The target is a C_GCAxxG_C_C family protein from Flavobacteriales.

Target sequence: MPISCASEVVKNMGGNDEEVIMASGFAGGLGLSGNACGALSAAIWMNSLRWLKNHDAKSSYTNPLATNTLKTFNEQTECEISCKKITGSCFNSIKDHAEFIKYGGCKRLMTVLAESSV

Starting nanobody, numbered sequentially: QVQLQESGGGLVQAGGSLRLTCALSERVSSDSALGWFRQPPGKEREFVASLYVRYGYPHYTDSVKGRFTISRDNAENTLYLQMNSLKTEDTAVYYCAASRLGGYASTRAWDYWGQGTQVTVSS

Co-folded model of the target and the binder:
Amino acid sequence: MPISCASEVVKNMGGNDEEVIMASGFAGGLGLSGNACGALSAAIWMNSLRWLKNHDAKSSYTNPLATNTLKTFNEQTECEISCKKITGSCFNSIKDHAEFIKYGGCKRLMTVLAESSV
Amino acid sequence: QVQLQESGGGLVQAGGSLRLTCALSERVSSDSALGWFRQPPGKEREFVASLYVRYGYPHYTDSVKGRFTISRDNAENTLYLQMNSLKTEDTAVYYCAASRLGGYASTRAWDYWGQGTQVTVSS
């Protein structure tokens, strides 16, 4: 199965197998469209799951874990959310994106996002 | 702290070629990225190409794919940018950069910068 930035972030945040697989849809800027960063989306999703498990099940646009993740992301990308602009490329295939990730693409960003919840 | 120095810039006609060189003062770790950015007149610095050191994996912005090649000579601690089929829109100051832990198109991902070398492509 192809590596994905979103799935690797969820894995590094301790997500279970189902969560890791489900996060793959965020990759490549939401389904390879080059739009919003999939690694960010996955990190916010995982942190929201963690927050709800440890607190009343109340919906919130903001929780401390997700808010910190977004702050870290904005510092790393100068508030740029677009995968196409962050990477400088809109990937034409799942294979091309997976190779970019496998060979170190976005490694710094993925690392800081996975660590930002703590 | 690694220091970076660009050379090889100049004036060239459209359709021509140039090879930029970046000398690094010391080796970088295998987790590092090396890269090229450019700043066109009146515009912000933009990503051109990167090389992830561990695997030698190149990544390019879409507008230069097929025309530019990033490469490295580990023995001489030197990064290159071969620029072919140059266009007037490639006119910019070109910067060499290094990151301690992978890099991407945001300038904040890059820890060390060279002084820049001017490339001018005339019609």

All structures and outcomes here are computed predictions, and none is measured in a lab.

Q: For predicted binding, is the nanobody mutation D111R an upgrade or a downgrade?

A: A downgrade from the parent, the best design so far. It reverses a CDR3 charge, but neither design docks convincingly, so contacts cannot explain the loss.

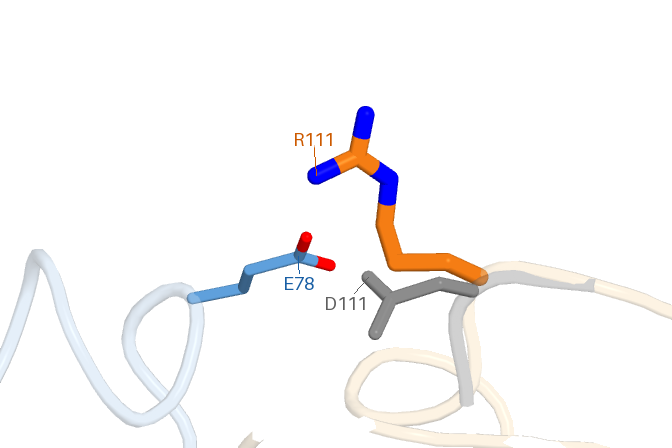
D111R near target E78, with the old binder overlaid on the new pose, the old side chain gray, the new orange and target residues blue. These views use one predicted model apiece and draw its polar contacts as dashes; a bond that most other predictions lack is treated as absent in the text.

Q: If the binder carried A105N, would its predicted binding get stronger?

A: No, it would stay about the same. A polar amide replaces a methyl group in CDR3, the pose remains uncertain, and the parent stays.

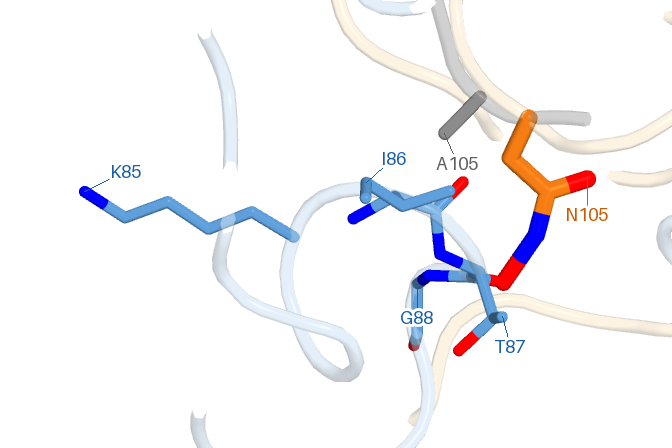
A105N with target K85, I86, T87 and G88.

Q: Does Y52R/D111T compromise predicted recognition of the target?

A: Yes, recognition is compromised. CDR2 trades an aromatic ring for a positive charge while CDR3 loses an acid. No reliable pose emerges, and neither mutation can be singled out.

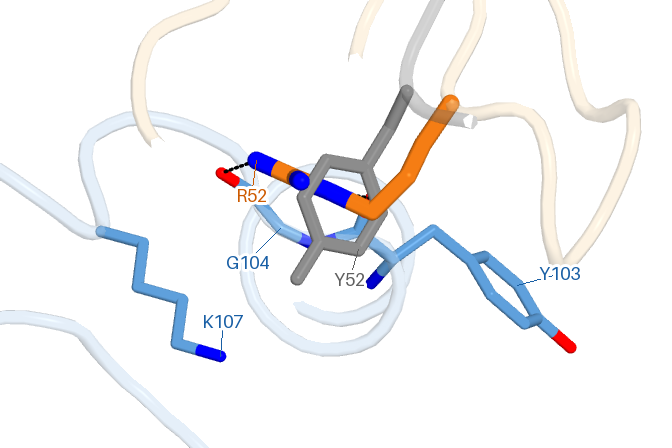
Y52R with target Y103, G104 and K107.

Q: Does L101S/A105R tend to improve or spoil modelled binding?

A: It tends to spoil it. CDR3 loses a hydrophobic side chain and gains a long, charged one, with no dependable interface to show which matters.

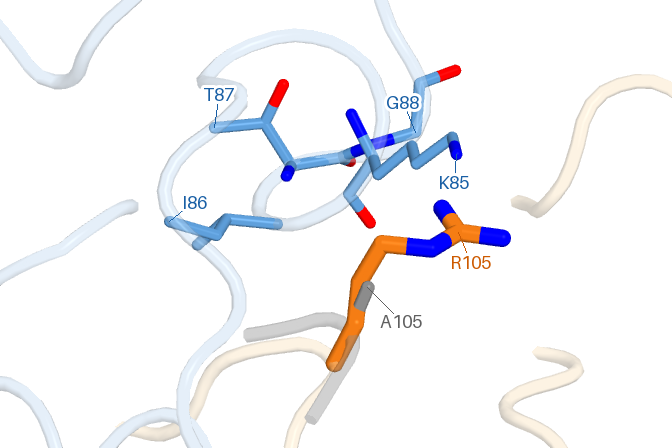
A105R with target K85, I86, T87 and G88.

Q: Is H59N a predicted upgrade over the parent?

A: No, it is a downgrade. Asparagine can still hydrogen-bond from this CDR2 position but lacks histidine's ring. With docking unsettled, the cause is unclear.

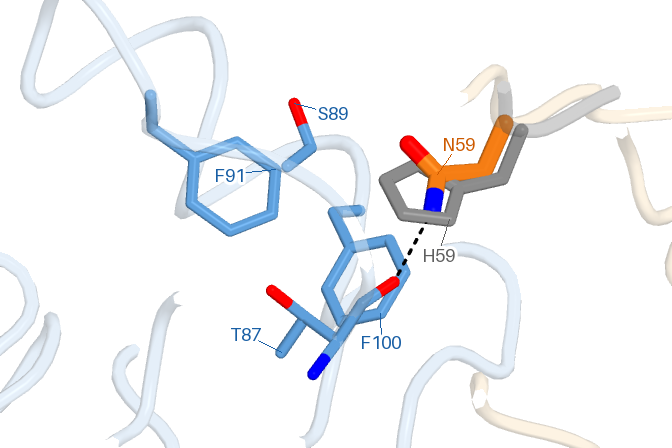
H59N with target T87, S89, F91 and F100.

Q: For predicted binding, is L101S alone an upgrade or a downgrade?

A: Neither; it is a sideways move. Shrinking this CDR3 leucine to a polar serine leaves the pose unresolved, and the parent stays.

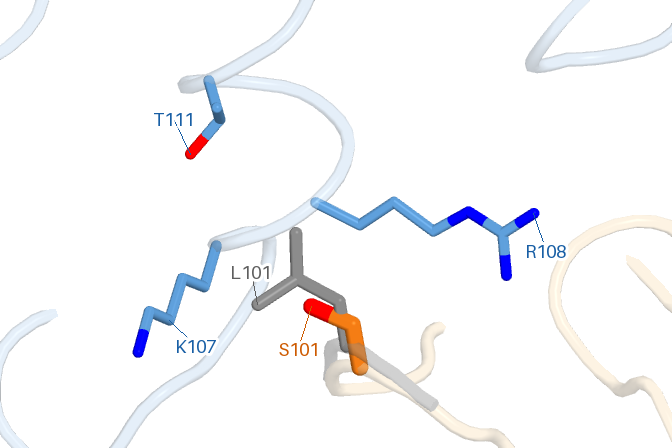
L101S with target K107, R108 and T111.

Q: Would H59I strengthen the binder's predicted binding?

A: No, it would weaken it. Both a polar and a hydrophobic replacement fall short, hinting that histidine suits this position, though there are no trustworthy contacts to say why.

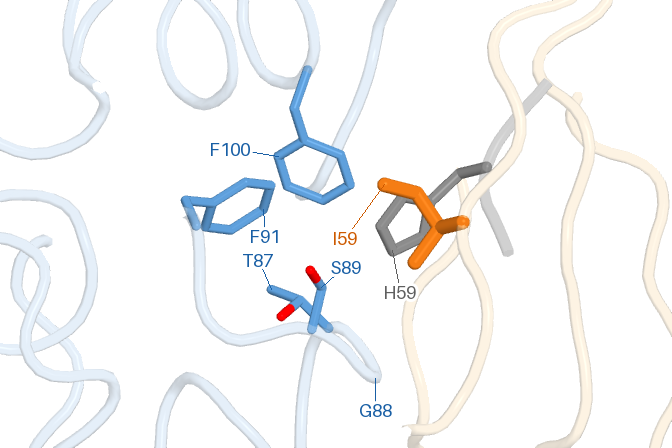
H59I with target T87, G88, S89, F91 and F100.

Q: Does A105R alone compromise modelled recognition?

A: Yes, it does, again without a credible pose. Since L101S alone is neutral, the arginine probably accounts for the loss in round 4.

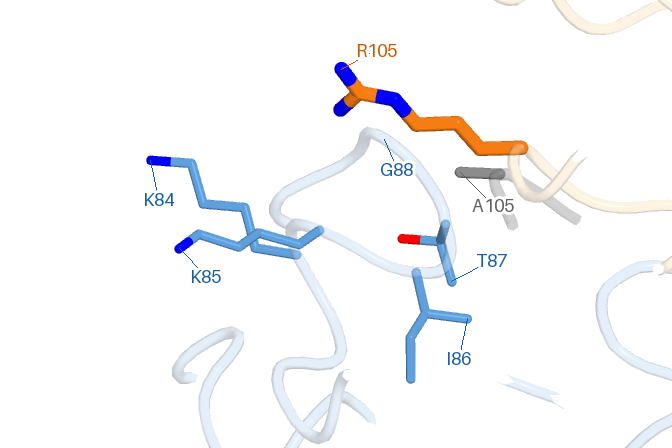
A105R with target K84, K85, I86, T87 and G88.

Q: Does Y104G tend to improve or spoil predicted binding?

A: It tends to spoil it. Glycine removes an aromatic side chain and may loosen CDR3, but neither design docks well enough to test that idea. The starting nanobody remains the parent.

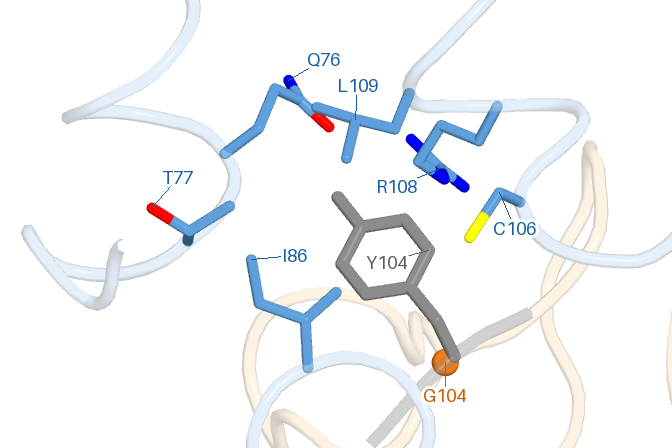
Y104G with target Q76, T77, I86, C106, R108 and L109.

Q: Is S106R a predicted upgrade over the parent?

A: Yes, a large one, and it becomes the new parent. The serine version has no settled pose, whereas this one docks. Binder R106, in CDR3, forms a salt bridge with target E78, hydrogen-bonds to the backbone of target T77, and rests against target T77, E80 and I86. Arginine's reach and positive charge plausibly suit this acidic loop, giving the nanobody an anchor.

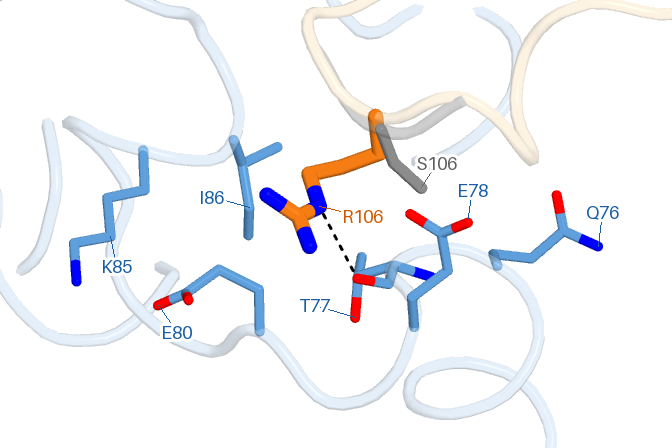
S106R with target Q76, T77, E78, E80, K85 and I86.

Q: For predicted binding, is R108I in the binder an upgrade or a downgrade?

A: Neither, so the parent stays. Isoleucine keeps this CDR3 position against target Q76 and E78 but gives up arginine's hydrogen bond to the backbone of target E75. Binder R106 also loses its packing against target T77, and binder T107 a hydrogen bond to target E78. These contacts appear dispensable.

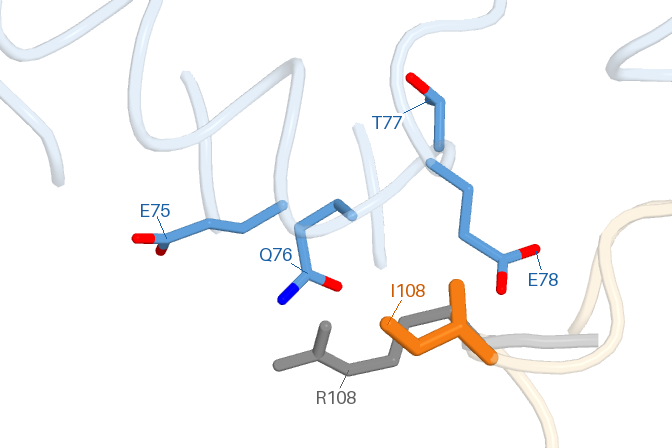
R108I with target E75, Q76, T77 and E78.

Q: If the binder carried G103N/A105L, would its predicted binding get stronger?

A: No, it would weaken sharply, and the defined pose is lost. In the parent's CDR3, G103 only grazes target G104, G105 and C106, while A105 makes a backbone-to-backbone hydrogen bond with target I86 and sits against target T87. Larger side chains may crowd this close approach, but either mutation could be responsible.

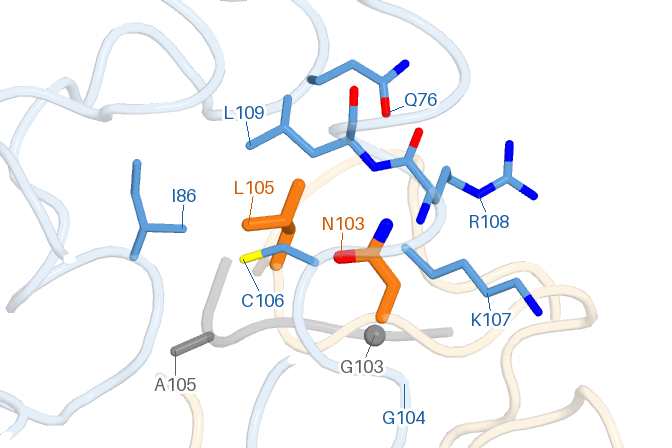
G103N/A105L with target Q76, I86, G104, C106, K107, R108 and L109.

Q: Does G56N/T107R compromise predicted recognition?

A: No, recognition improves, and both mutations enter the parent. Binder position 56, in CDR2, has no lasting target contact before or after. In CDR3, binder R107 keeps the backbone hydrogen bond to target E78 but loses threonine's additional one, and binder R108 loses its bond to the backbone of target E75. The contacts do not explain the gain. Extra positive charge near the acidic loop may help, but neither mutation is tested alone.

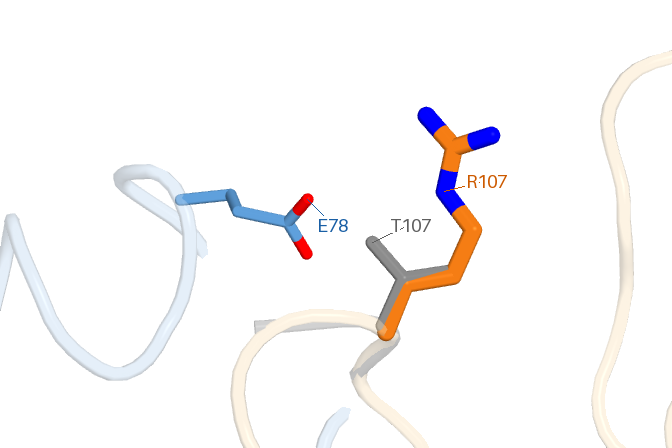
T107R with target E78.

Q: Does R106E/R107T tend to improve or spoil modelled binding?

A: It spoils it badly, leaving no reliable pose. Binder position 106 loses the arginine that pairs with target E78 and gains an acid that target E78 and E80 would be expected to repel. That is the likelier cause, since an earlier parent docks with threonine at 107, although this round does not separate the two.

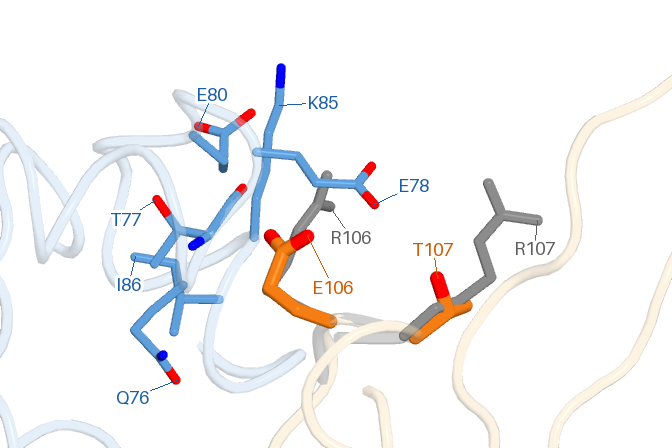
R106E/R107T with target Q76, T77, E78, E80, K85 and I86.

Q: Is R106Y a predicted upgrade over the parent?

A: No, it is a downgrade, though the binder still docks. Tyrosine hydrogen-bonds to target E80 and lies against target E80, K85 and I86. Gone are the salt bridge to target E78, the bond to target T77's backbone, and binder R107's backbone bond to target E78.

Binder Y104 and R108 gain hydrogen bonds to target Q76 and the E75 backbone respectively, and binder A105 gains packing against target I86, yet these do not compensate. Bulk at 106 seems enough to support a pose, while arginine's charge probably makes it better.

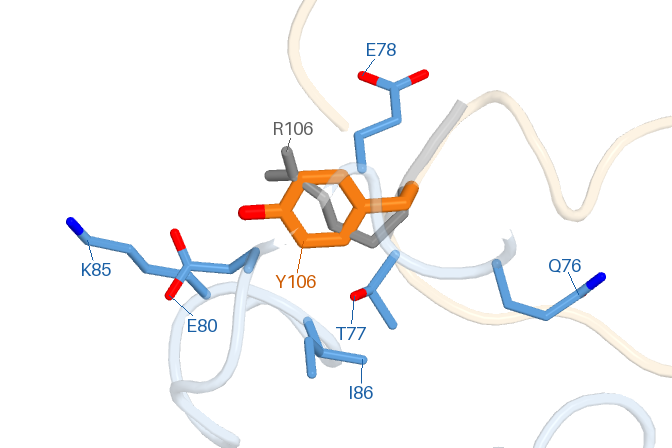
R106Y with target Q76, T77, E78, E80, K85 and I86.

Q: For predicted binding, is P58A an upgrade or a downgrade?

A: An upgrade, and it is carried forward. Neither proline nor alanine at this CDR2 position stays in contact with the target. However, binder Y52 gains packing against target F100 and G105, while binder D31 loses a salt bridge with target K107. Removing proline's backbone constraint may let CDR2 settle more snugly.

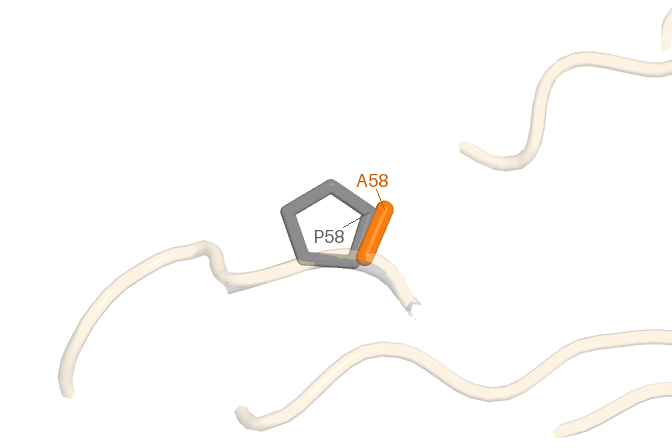
P58A, with no target residue close enough to be drawn.

Q: If this parent carried A105R, would its predicted binding get stronger?

A: No, it would weaken greatly. The pose dissolves, taking with it alanine's backbone bond to target I86 and its contact with target T87. Arginine also hurts in the starting nanobody, where asparagine is neutral, so this spot may tolerate modest growth but not a long, positive side chain.

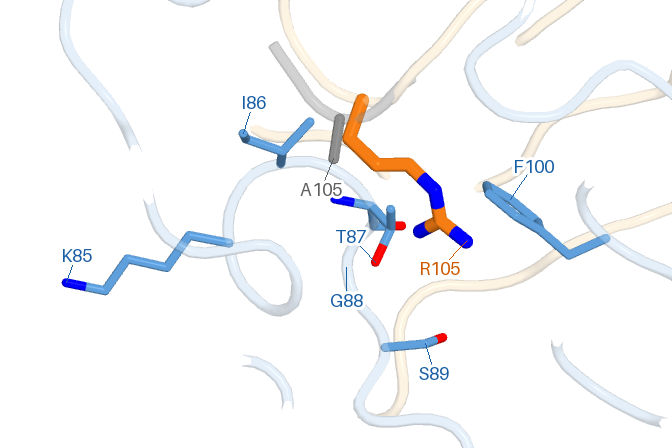
A105R with target K85, I86, T87, G88, S89 and F100.

The best design overall carries G56N/P58A/S106R/T107R. It is predicted to bind far better than the start, with a moderately confident interface.

Its sequence is: QVQLQESGGGLVQAGGSLRLTCALSERVSSDSALGWFRQPPGKEREFVASLYVRYNYAHYTDSVKGRFTISRDNAENTLYLQMNSLKTEDTAVYYCAASRLGGYARRRAWDYWGQGTQVTVSS

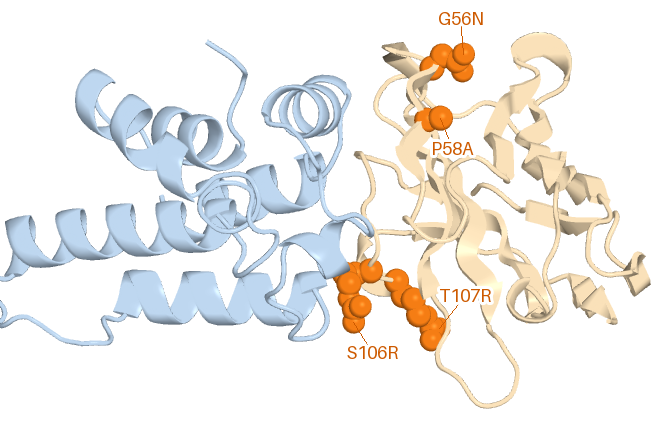
The final complex, with the target pale blue, the binder pale orange and side chains that differ from the start as orange spheres.

The predictions favor, above all, arginine at binder position 106, pairing with target E78 and reaching the backbone of target T77. Beside it they favor a small residue at 105, whose backbone bonds to target I86, and an aromatic at 104, where tyrosine rests against target I86, C106 and L109. Binder R107 holds target E78 through its backbone and is favored together with N56, while binder position 108 accepts isoleucine as readily as arginine.

In CDR2, the modelled interface uses binder Y52, Y55 and Y57 to cover the patch around target F100 and Y103, with alanine preferred to proline at 58. Binder H59 bonds to the backbone of target T87 and meets target F91 and F100, and binder D111 forms a salt bridge with target R108. These contacts may explain the early losses at those two positions. The binder's framework residues F47, T61 and D62 add contacts along target G88 to C90, though they go untested.

The predictions argue against arginine at binder 105 or 111, replacing binder H59 with asparagine or isoleucine, and stripping the ring from binder Y104. Tyrosine at 106 falls short of arginine, and the paired mutations disfavor, less conclusively, an acid at 106 or enlarging 103 and 105 together.